Substitutions in a minibinder against a DUF306 domain-containing protein

The surface covered by the binder was made mostly of loops, with a few strand residues and a little helix. It belonged to a DUF306 domain-containing protein from Oxalobacteraceae, and the sequence used may be just one domain of it.

Target sequence: MAGARWRARLLGACLGLAAAPAVLAQSLPFAGRWLLDDPAQAQGGYTVLDIKDGRMRWSGPDKSAPACVQEFAPKIEKPGTVYRDGRGTRFVAGAKGSLPTYLLTLRSSSCGRVDEDVRISYPLVYDTRHIEVIEYVNGRPVSSRRFHRKQ

Starting minibinder, 73 residues: MSVYRAKKKYGDLELDFEARKEDDGKLRVKAKAKKNGRELELDLDVPPPPNPTKEQLEDLAEYAAGEIQLELA

This is the structural model for those sequences.
Amino acid sequence: MAGARWRARLLGACLGLAAAPAVLAQSLPFAGRWLLDDPAQAQGGYTVLDIKDGRMRWSGPDKSAPACVQEFAPKIEKPGTVYRDGRGTRFVAGAKGSLPTYLLTLRSSSCGRVDEDVRISYPLVYDTRHIEVIEYVNGRPVSSRRFHRKQ
Amino acid sequence: MSVYRAKKKYGDLELDFEARKEDDGKLRVKAKAKKNGRELELDLDVPPPPNPTKEQLEDLAEYAAGEIQLELA
């Protein structure tokens, strides 16, 4: 069952023909610039995560850790899906009163390590300014880090 | 009564977001979206906490826009 249930209802109104619309500045719900809450949890020196247009860009304050990019295909995780975070804690996607969980399937990575999937969850009730980012390698969770939205 | 209303445009998506305080004291959030002559209406089925700040409501509206765009992709 859906936790934060968006029920789309097509109400239908037809409006002319305006040709091929433009450029899609498509926004993902978790798009934006995110700062790592606890710098001691930085991996490879990465403390900043920029998410835009199907890409995650990792960066940090030190030039010894050059910025890198991962491309992904996002989807809303089916409500009721059980998953574990990097500490082994069990969660249920779309639990009642929570925002959805998102599964990002990586298509490419210049970050030197290949993660198969990344999950993004919202750890605080109806708070869109904090996310948990959970990284998986070969189906196993290898990290969980909390970020807050810059600005 | 409405405590927050915003209209936003994201390319060809038009979003009308409203948060209303109901007589029972609960906050109800509704987003209406229009894209290419199609209209969608989205409800949250669990009310948010009753006293959000304006910034929290603005954040939630941006979230709703992103969610709708992902849903329609």
């Amino acid at each position: 069952m859906a936790g934060a249930r968006w029920r789309a209802r097509l109400l239908g109104a037809c409006l002319g023909l305006a040709a091929a619309p433009a450029v899609l500045a498509q926004s993902l719900p978790f798009a934006g610039r995110w700062l790592l809450d606890d710098p001691a949890q930085a991996q490879g020196g990465y403390t900043v995560l920029d998410i835009k247009d199907g890409r995650m860009r990792w960066s940090g304050p030190d030039k010894s850790a050059p910025a890198c990019v991962q491309e992904f295909a996002p989807k809303i995780e089916k409500p009721g899906t059980v998953y574990r975070d990097g500490r082994g804690t069990r969660f249920v996607a779309g639990a009642k009163g929570s925002l959805p969980t998102y599964l990002l399937t990586l298509r490419s990575s210049s970050c030197g390590r290949v993660d198969e999937d990344v999950r993004i969850s919202y750890p605080l009730v109806y708070d869109t300014r904090h996310i948990e980012v959970i990284e998986y390698v070969n189906g196993r969770p290898v990290s969980s880090r909390r970020f807050h939205r810059k600005q | 009564m409405s405590v927050y209303r915003a209209k936003k445009k994201y390319g060809d998506l038009e979003l009308d977001f409203e948060a209303r305080k109901e007589d029972d004291g609960k906050l109800r959030v509704k987003a209406k979206a229009k894209k290419n002559g199609r209209e969608l209406e989205l409800d949250l089925d669990v009310p948010p906490p009753p006293n959000p700040t304006k910034e929290q409501l603005e954040d939630l509206a941006e979230y709703a826009a992103g969610e709708i765009q992902l849903e329609l992709a």

All structures and effects on binding here were a prediction model's presumably reasonable guesses, not measurements. In each round a script made substitutions in the parent, meaning the best design so far. The starting design could not be placed on the target with confidence.

Round 1 made E39V, D59Y and A73L, and the variant behaved in prediction as a compromised binder. Acidic residues in the binder's fourth strand and helix became more hydrophobic, as did its C-terminal residue. Neither design had a reliable placement, so contacts could not explain the decline.

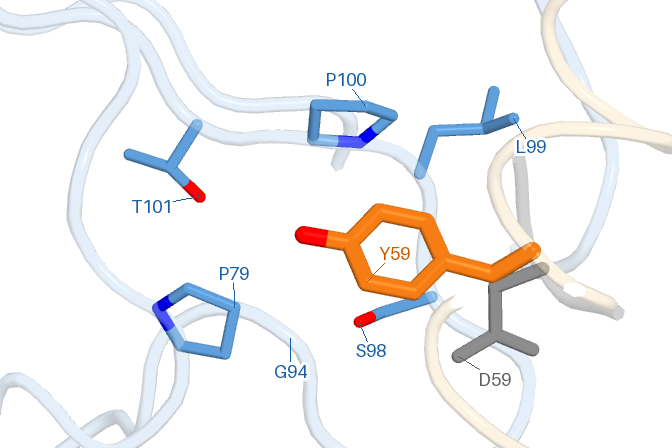
D59Y near target Ser98, Leu99 and Pro100, with the parent overlaid on the variant's pose, the old side chain gray, the new one orange and target residues blue. Throughout, dashed lines are the polar contacts of just the one model drawn; the description keeps to bonds found in a majority of the models.

Round 2 combined P48V, D59Y and G66I. The direction of predicted binding was downward. A binder loop lost a proline and the helix gained two bulky side chains, but the added hydrophobic surface produced no well-defined complex.

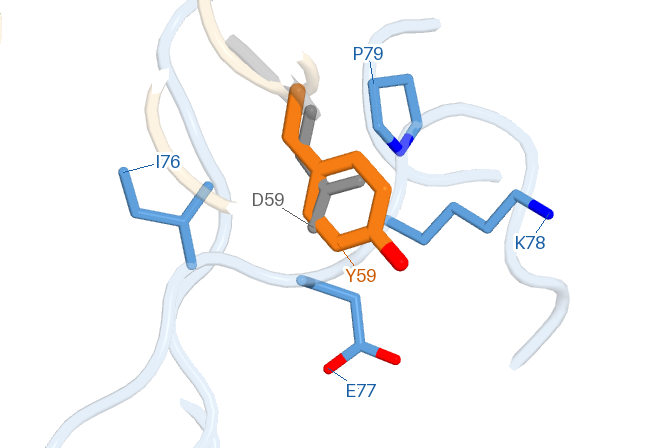
D59Y near target Ile76, Glu77, Lys78 and Pro79, with the parent overlaid on the variant's pose.

When G66A was applied in round 3, contact with the target was expected to weaken. Alanine generally suits a helix better than glycine does, but this change in the binder's helix was not enough to settle it on the target.

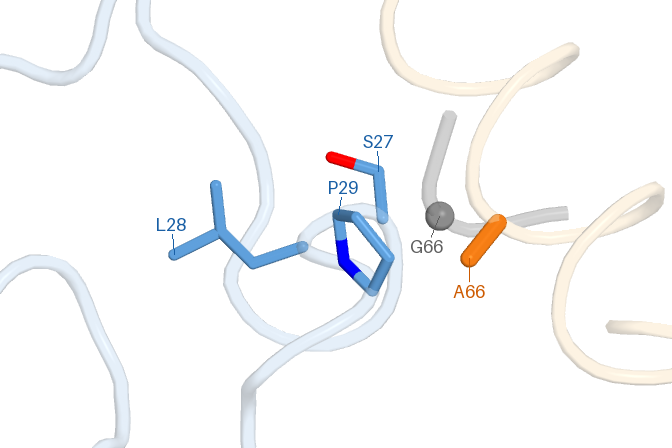
G66A beside target Ser27, Leu28 and Pro29.

In the round 4 simulations, the P50K variant was predicted to bind less favorably than the parent. A rigid proline in a binder loop became a flexible, positively charged lysine. The placement stayed uncertain, leaving no contacts to interpret.

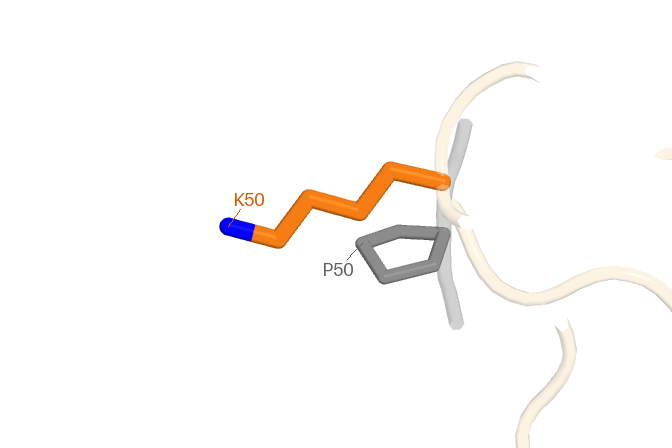
P50K, with no target residue near enough to draw.

In round 5, the binder bearing E39Y, L70G and A73G was predicted to engage the target less tightly than the parent. Its fourth strand gained an aromatic ring, while the late helix and tail lost side chains. The glycines may have loosened the helix end, though there was no dependable complex in which to check this.

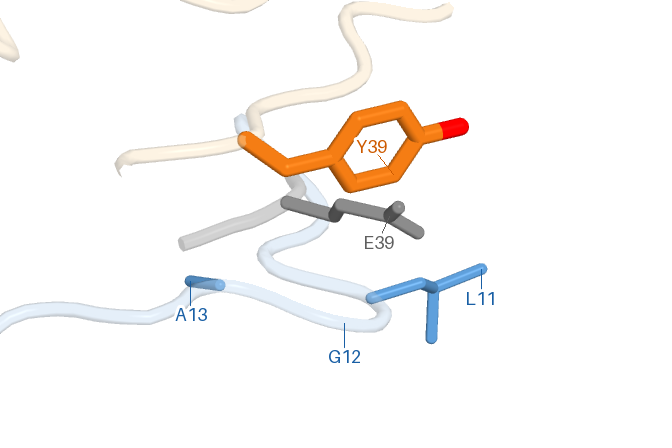
E39Y beside target Leu11, Gly12 and Ala13.

Round 6 tried G37S, D59E and G66Y. In terms of computed binding, the variant was impaired. A serine in a binder loop, with a longer acid and a large ring on the helix, again left the binding site unresolved. The starting design remained the parent.

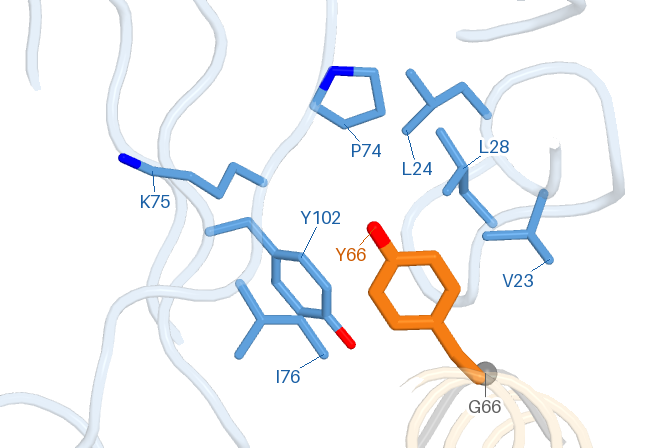
G66Y near target Leu28, Pro74, Ile76 and Tyr102, with the parent overlaid on the variant's pose.

Round 7 put Y63F, G66A and Q69D into the helix, and the variant behaved in the model as a greatly improved binder. A well-defined complex appeared. Binder Phe63 lay in a largely hydrophobic patch formed by target Trp6, Pro29, Leu99, Pro100, Tyr102, Tyr122 and Thr128. Binder Ala66 rested against target Pro29, and binder Asp69 against target Gln26.

Phenylalanine keeps tyrosine's ring without the hydroxyl, which can be costly to bury, so it plausibly suited this patch better. G66A had not helped alone in round 3, but the gain could not be assigned to any single substitution. All three were carried forward.

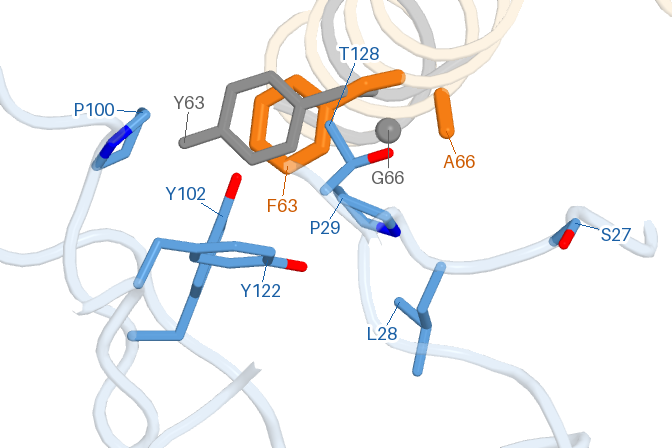
Y63F and G66A among target Pro29, Pro100, Tyr102, Tyr122 and Thr128.

Round 8 made the single helix substitution E67H. Predicted binding moved sharply upward. Binder Glu67 had touched target Tyr102 and formed a hydrogen bond with it. His67 kept both interactions and also reached target Ile76 and Pro100. Elsewhere, binder Val46 gained contact with target Val125, and binder Leu70 with target Ile76.

Histidine probably fitted because it offered a polar atom to the tyrosine and a flat ring to the nonpolar neighbors, without holding a negative charge among them. This variant became the parent.

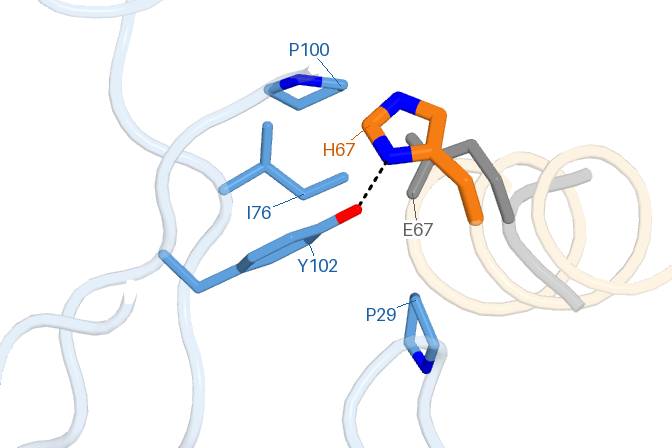
E67H among target Pro29, Ile76, Pro100 and Tyr102.

When D12E, P47Y and P50K were applied to the binder's loops in round 9, binding was expected to persist about unchanged. Positions 12 and 47 made no lasting contact before or after. Binder Pro50 had only grazed target Tyr126, whereas Lys50 made a backbone hydrogen bond to it, and binder Asn51 lost its own. Binder Val46 traded target Tyr126 for Gly97, while binder Pro48 reached Tyr126 and binder Leu40 reached target Ala8. Gains and losses apparently balanced, and the parent was kept.

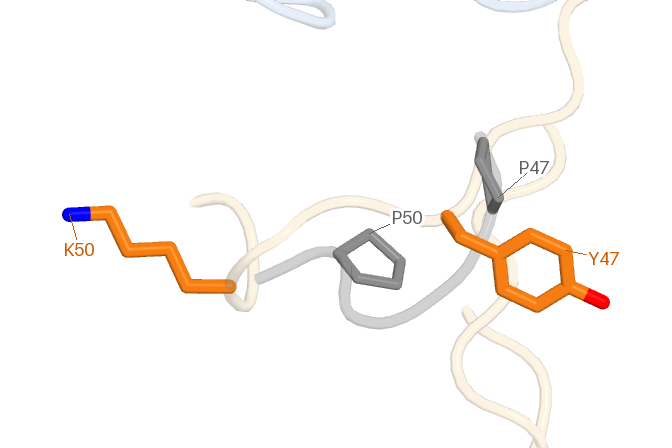
P50K and P47Y, with the parent overlaid on the variant's pose and no target residue near enough to draw.

In the round 10 simulations, the variant with N51V, F63M and H67W was computed to bind far less favorably than the parent. It no longer had a reliable position on the target. In the parent, binder Asn51 made the backbone hydrogen bond to target Tyr126, while binder Phe63 and His67 both met target Pro100 and Tyr102. Flexible methionine may have been a poor replacement for a flat ring, and tryptophan may have been too large, but these effects were not separated.

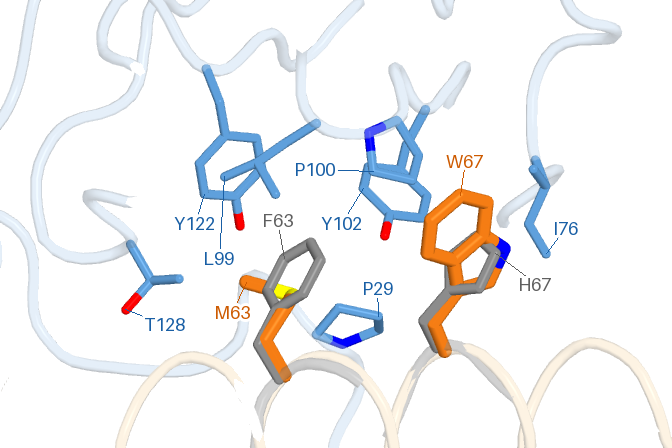
F63M and H67W overlaid on the parent's pose, among target Ile76, Leu99, Pro100, Tyr102 and Tyr122.

In round 11, the binder bearing Q56E was predicted to engage the target about as tightly as the parent. Gln56 in the binder's helix had leaned on target Tyr126, whereas Glu56 sat near the like charge of target Asp127. Any repulsion seemed to cost little, perhaps because water screened it. The substitution was not kept.

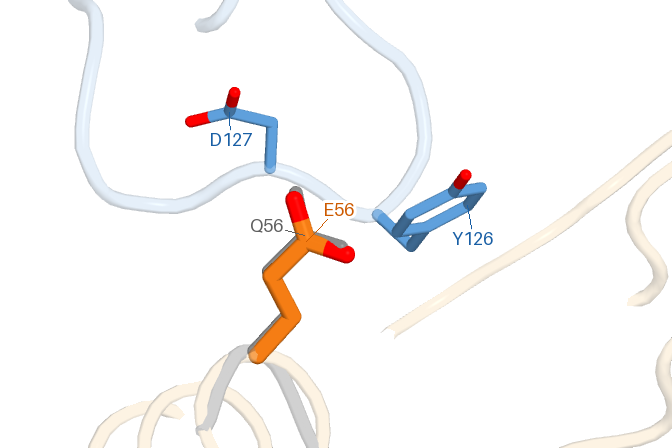
Q56E near target Tyr126 and Asp127, with the parent overlaid on the variant's pose.

Round 12 tried P48I, and modelled binding was impaired. Neither residue made sustained contact from this binder loop position, yet the binder shifted. Its Val46 left target Val125, its Asn51 lost the backbone hydrogen bond to target Tyr126, and its Gln56 also left Tyr126. The proline probably worked indirectly, restricting the loop's shape so that other residues could meet the target.

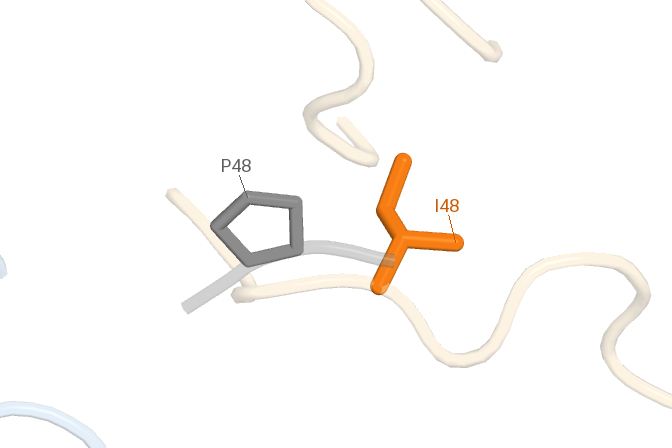
P48I, with no target residue within drawing distance.

Round 13 put L60K, A66E and L70R into the helix, and the variant behaved in prediction as a severely compromised binder. Its placement became uncertain. Binder Leu60 had brushed target Leu99, Tyr126 and Thr128, binder Ala66 had met target Pro29, and binder Leu70 had covered target Leu28, Pro29, Ile76 and Tyr102. Together the substitutions put long, charged side chains on a nonpolar face, where burial would probably have stripped their water with little compensation.

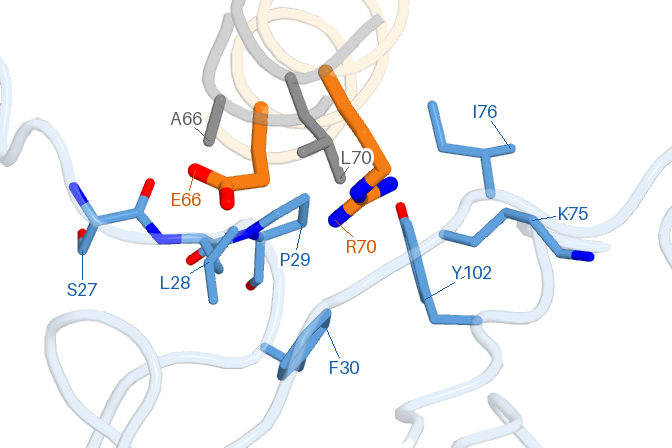
L70R and A66E overlaid on the parent's pose, near target Leu28, Pro29, Ile76 and Tyr102.

Round 14 combined V46L, P47Y and P50K. The direction of predicted binding was upward. Val46, at the end of the binder's fourth strand, had touched target Val125 and Tyr126, and the longer Leu46 added target Ser98 and Leu99. Binder Tyr47 lay against target Lys96 and Gly97, where proline had made no lasting contact. Binder Lys50, like the proline before it, only skimmed Tyr126. The binder shifted, bringing its Pro48 and Pro49 onto Tyr126 and giving up the backbone hydrogen bond from its Asn51.

P47Y and P50K had brought no gain alongside D12E in round 9. That pointed to Leu46, perhaps acting together with Tyr47, although V46L was not tested alone. All three substitutions passed into the new parent.

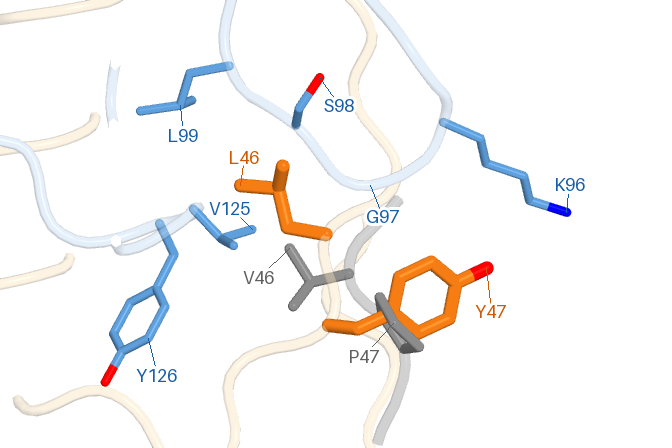
V46L and P47Y beside target Lys96, Gly97, Ser98, Leu99, Val125 and Tyr126.

When L46I, P52L and E71K were applied in round 15, contact with the target was expected to weaken. Binder Ile46 kept target Tyr126 but lost Ser98, Leu99 and Val125. Binder Leu52 and Lys71 retained their predecessors' partners, target Tyr126 and Ile76 respectively. Packing was also lost between binder Gln56 and Tyr126, and between binder His67 and target Tyr102. Isoleucine, like valine, branches next to the backbone, so shape may have mattered at position 46, though the other substitutions could have contributed.

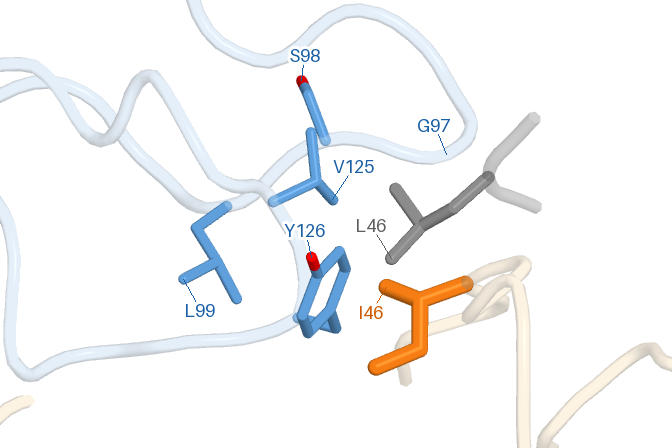
L46I near target Ser98, Leu99, Val125 and Tyr126.

In the round 16 simulations, the variant with Y47E, F63W and H67I was predicted to bind much less favorably than the parent. No trustworthy complex remained. An acid replaced the binder ring that had lain on target Lys96 and Gly97. Tryptophan may have overfilled the space used by binder Phe63, and isoleucine's side chain could not reproduce the hydrogen bond from binder His67 to target Tyr102. Any of these might have driven the loss.

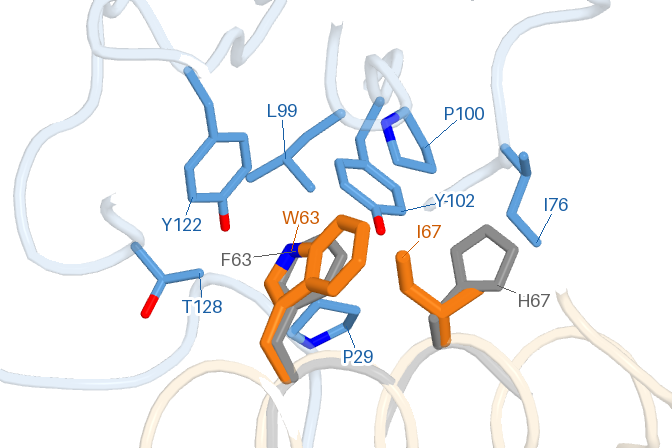
F63W and H67I overlaid on the parent's pose, among target Pro29, Ile76, Pro100, Tyr102 and Tyr122.

In round 17, the binder bearing G11K, P48F and H67A was predicted to engage the target far less tightly than the parent. Binder Ala67 only grazed target Pro29 and Tyr102, lacking histidine's hydrogen bond and its packing against target Ile76 and Pro100. Binder Phe48 still touched target Tyr126, but the binder moved, and its Leu46, Pro49 and Pro52 all left that ring.

Binder Lys11, in a loop previously clear of the target, brushed target Ala25 and Ser27. New hydrogen bonds joined the binder's Tyr47 backbone to that of target Gly97, and binder Asp69 to the Ser27 backbone. These apparently could not offset the losses around target Tyr102 and Tyr126.

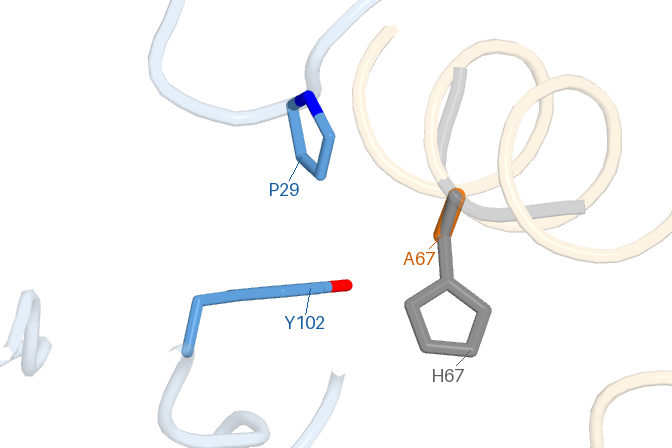
H67A near target Pro29 and Tyr102, with the parent overlaid on the variant's pose.

Round 18 tried P48I, D69Q and E71Q. In terms of computed binding, the variant was impaired. Binder Ile48 still met target Tyr126, binder Gln71 still met target Ile76, and position 69 stayed marginal, now skimming target Ala25 and Ser27 instead of Ala25 and Gln26. Binder Tyr47 gained a backbone hydrogen bond with target Gly97 and binder Ala66 reached target Leu28, but binder Lys26 came near the like charge of target Lys96. The contacts gave no clear explanation, although P48I had also been unfavorable alone in round 12.

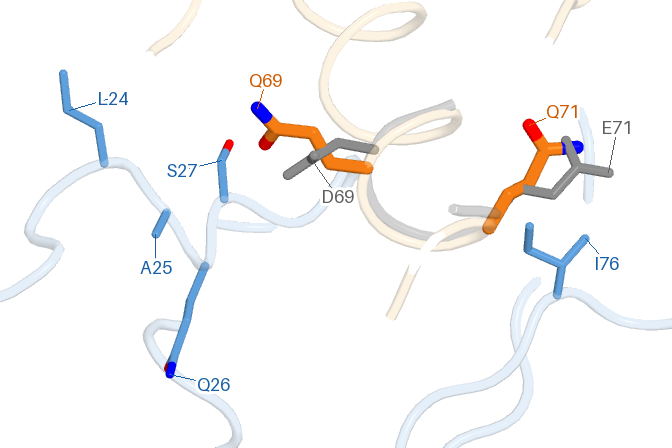
D69Q and E71Q near target Ala25, Gln26, Ser27 and Ile76.

Round 19 made L46H, Y47I and F63S, and the variant behaved in the model as a badly compromised binder. It could not be positioned with confidence. Polar histidine replaced the binder leucine that had met target Leu99 and Val125, and isoleucine replaced the ring beside target Lys96 and Gly97. Serine was probably too small and polar for the patch that binder Phe63 had covered. Packing at both strand and helix was likely disrupted at once.

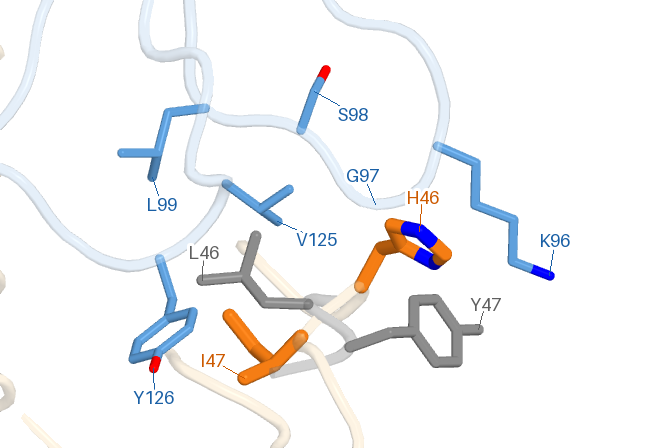
L46H and Y47I overlaid on the parent's pose, near target Lys96, Gly97, Leu99, Val125 and Tyr126.

The best design was the one from round 14, which was predicted to bind far better than the start. It carried V46L, P47Y, P50K, Y63F, G66A, E67H and Q69D, and its interface was modelled with confidence.

Final sequence: MSVYRAKKKYGDLELDFEARKEDDGKLRVKAKAKKNGRELELDLDLYPPKNPTKEQLEDLAEFAAAHIDLELA

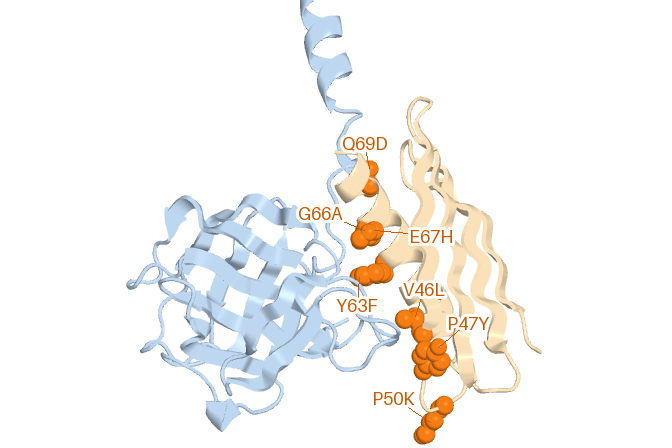
The whole final complex, with the target pale blue, the binder pale orange and the side chains that differ from the start as orange spheres.

The predictions favored a binder with a mostly nonpolar helix face over target Pro29, Pro100 and Tyr102. That face had phenylalanine at position 63, a small alanine at 66, and a histidine at 67 that both packed and hydrogen-bonded to Tyr102. Leucine at 70 extended it over target Leu28, Pro74 and Ile76. Of these, His67 had the most direct support, having been tested alone. Earlier in the helix, binder Glu55 and Asp59 formed salt bridges with target Arg129, though their contribution was not isolated.

The predictions also favored a second contact area, built from the binder's fourth strand and the following loop. Binder Leu44 met target Pro100, and the backbone of binder Asp45 paired with that of target Gly97. Leucine at 46 reached target Ser98 and Leu99 where valine and isoleucine did not, tyrosine at 47 covered target Lys96 and Gly97, and prolines at 48, 49 and 52 gathered around target Tyr126.

The predictions disfavored replacing binder Pro48, even when it made no steady contact. They also went strongly against variants with charges at 60, 66 and 70 together, with methionine, tryptophan or serine at 63, or with tryptophan, isoleucine or alanine at 67, although each of those substitutions was tried only in combination with others.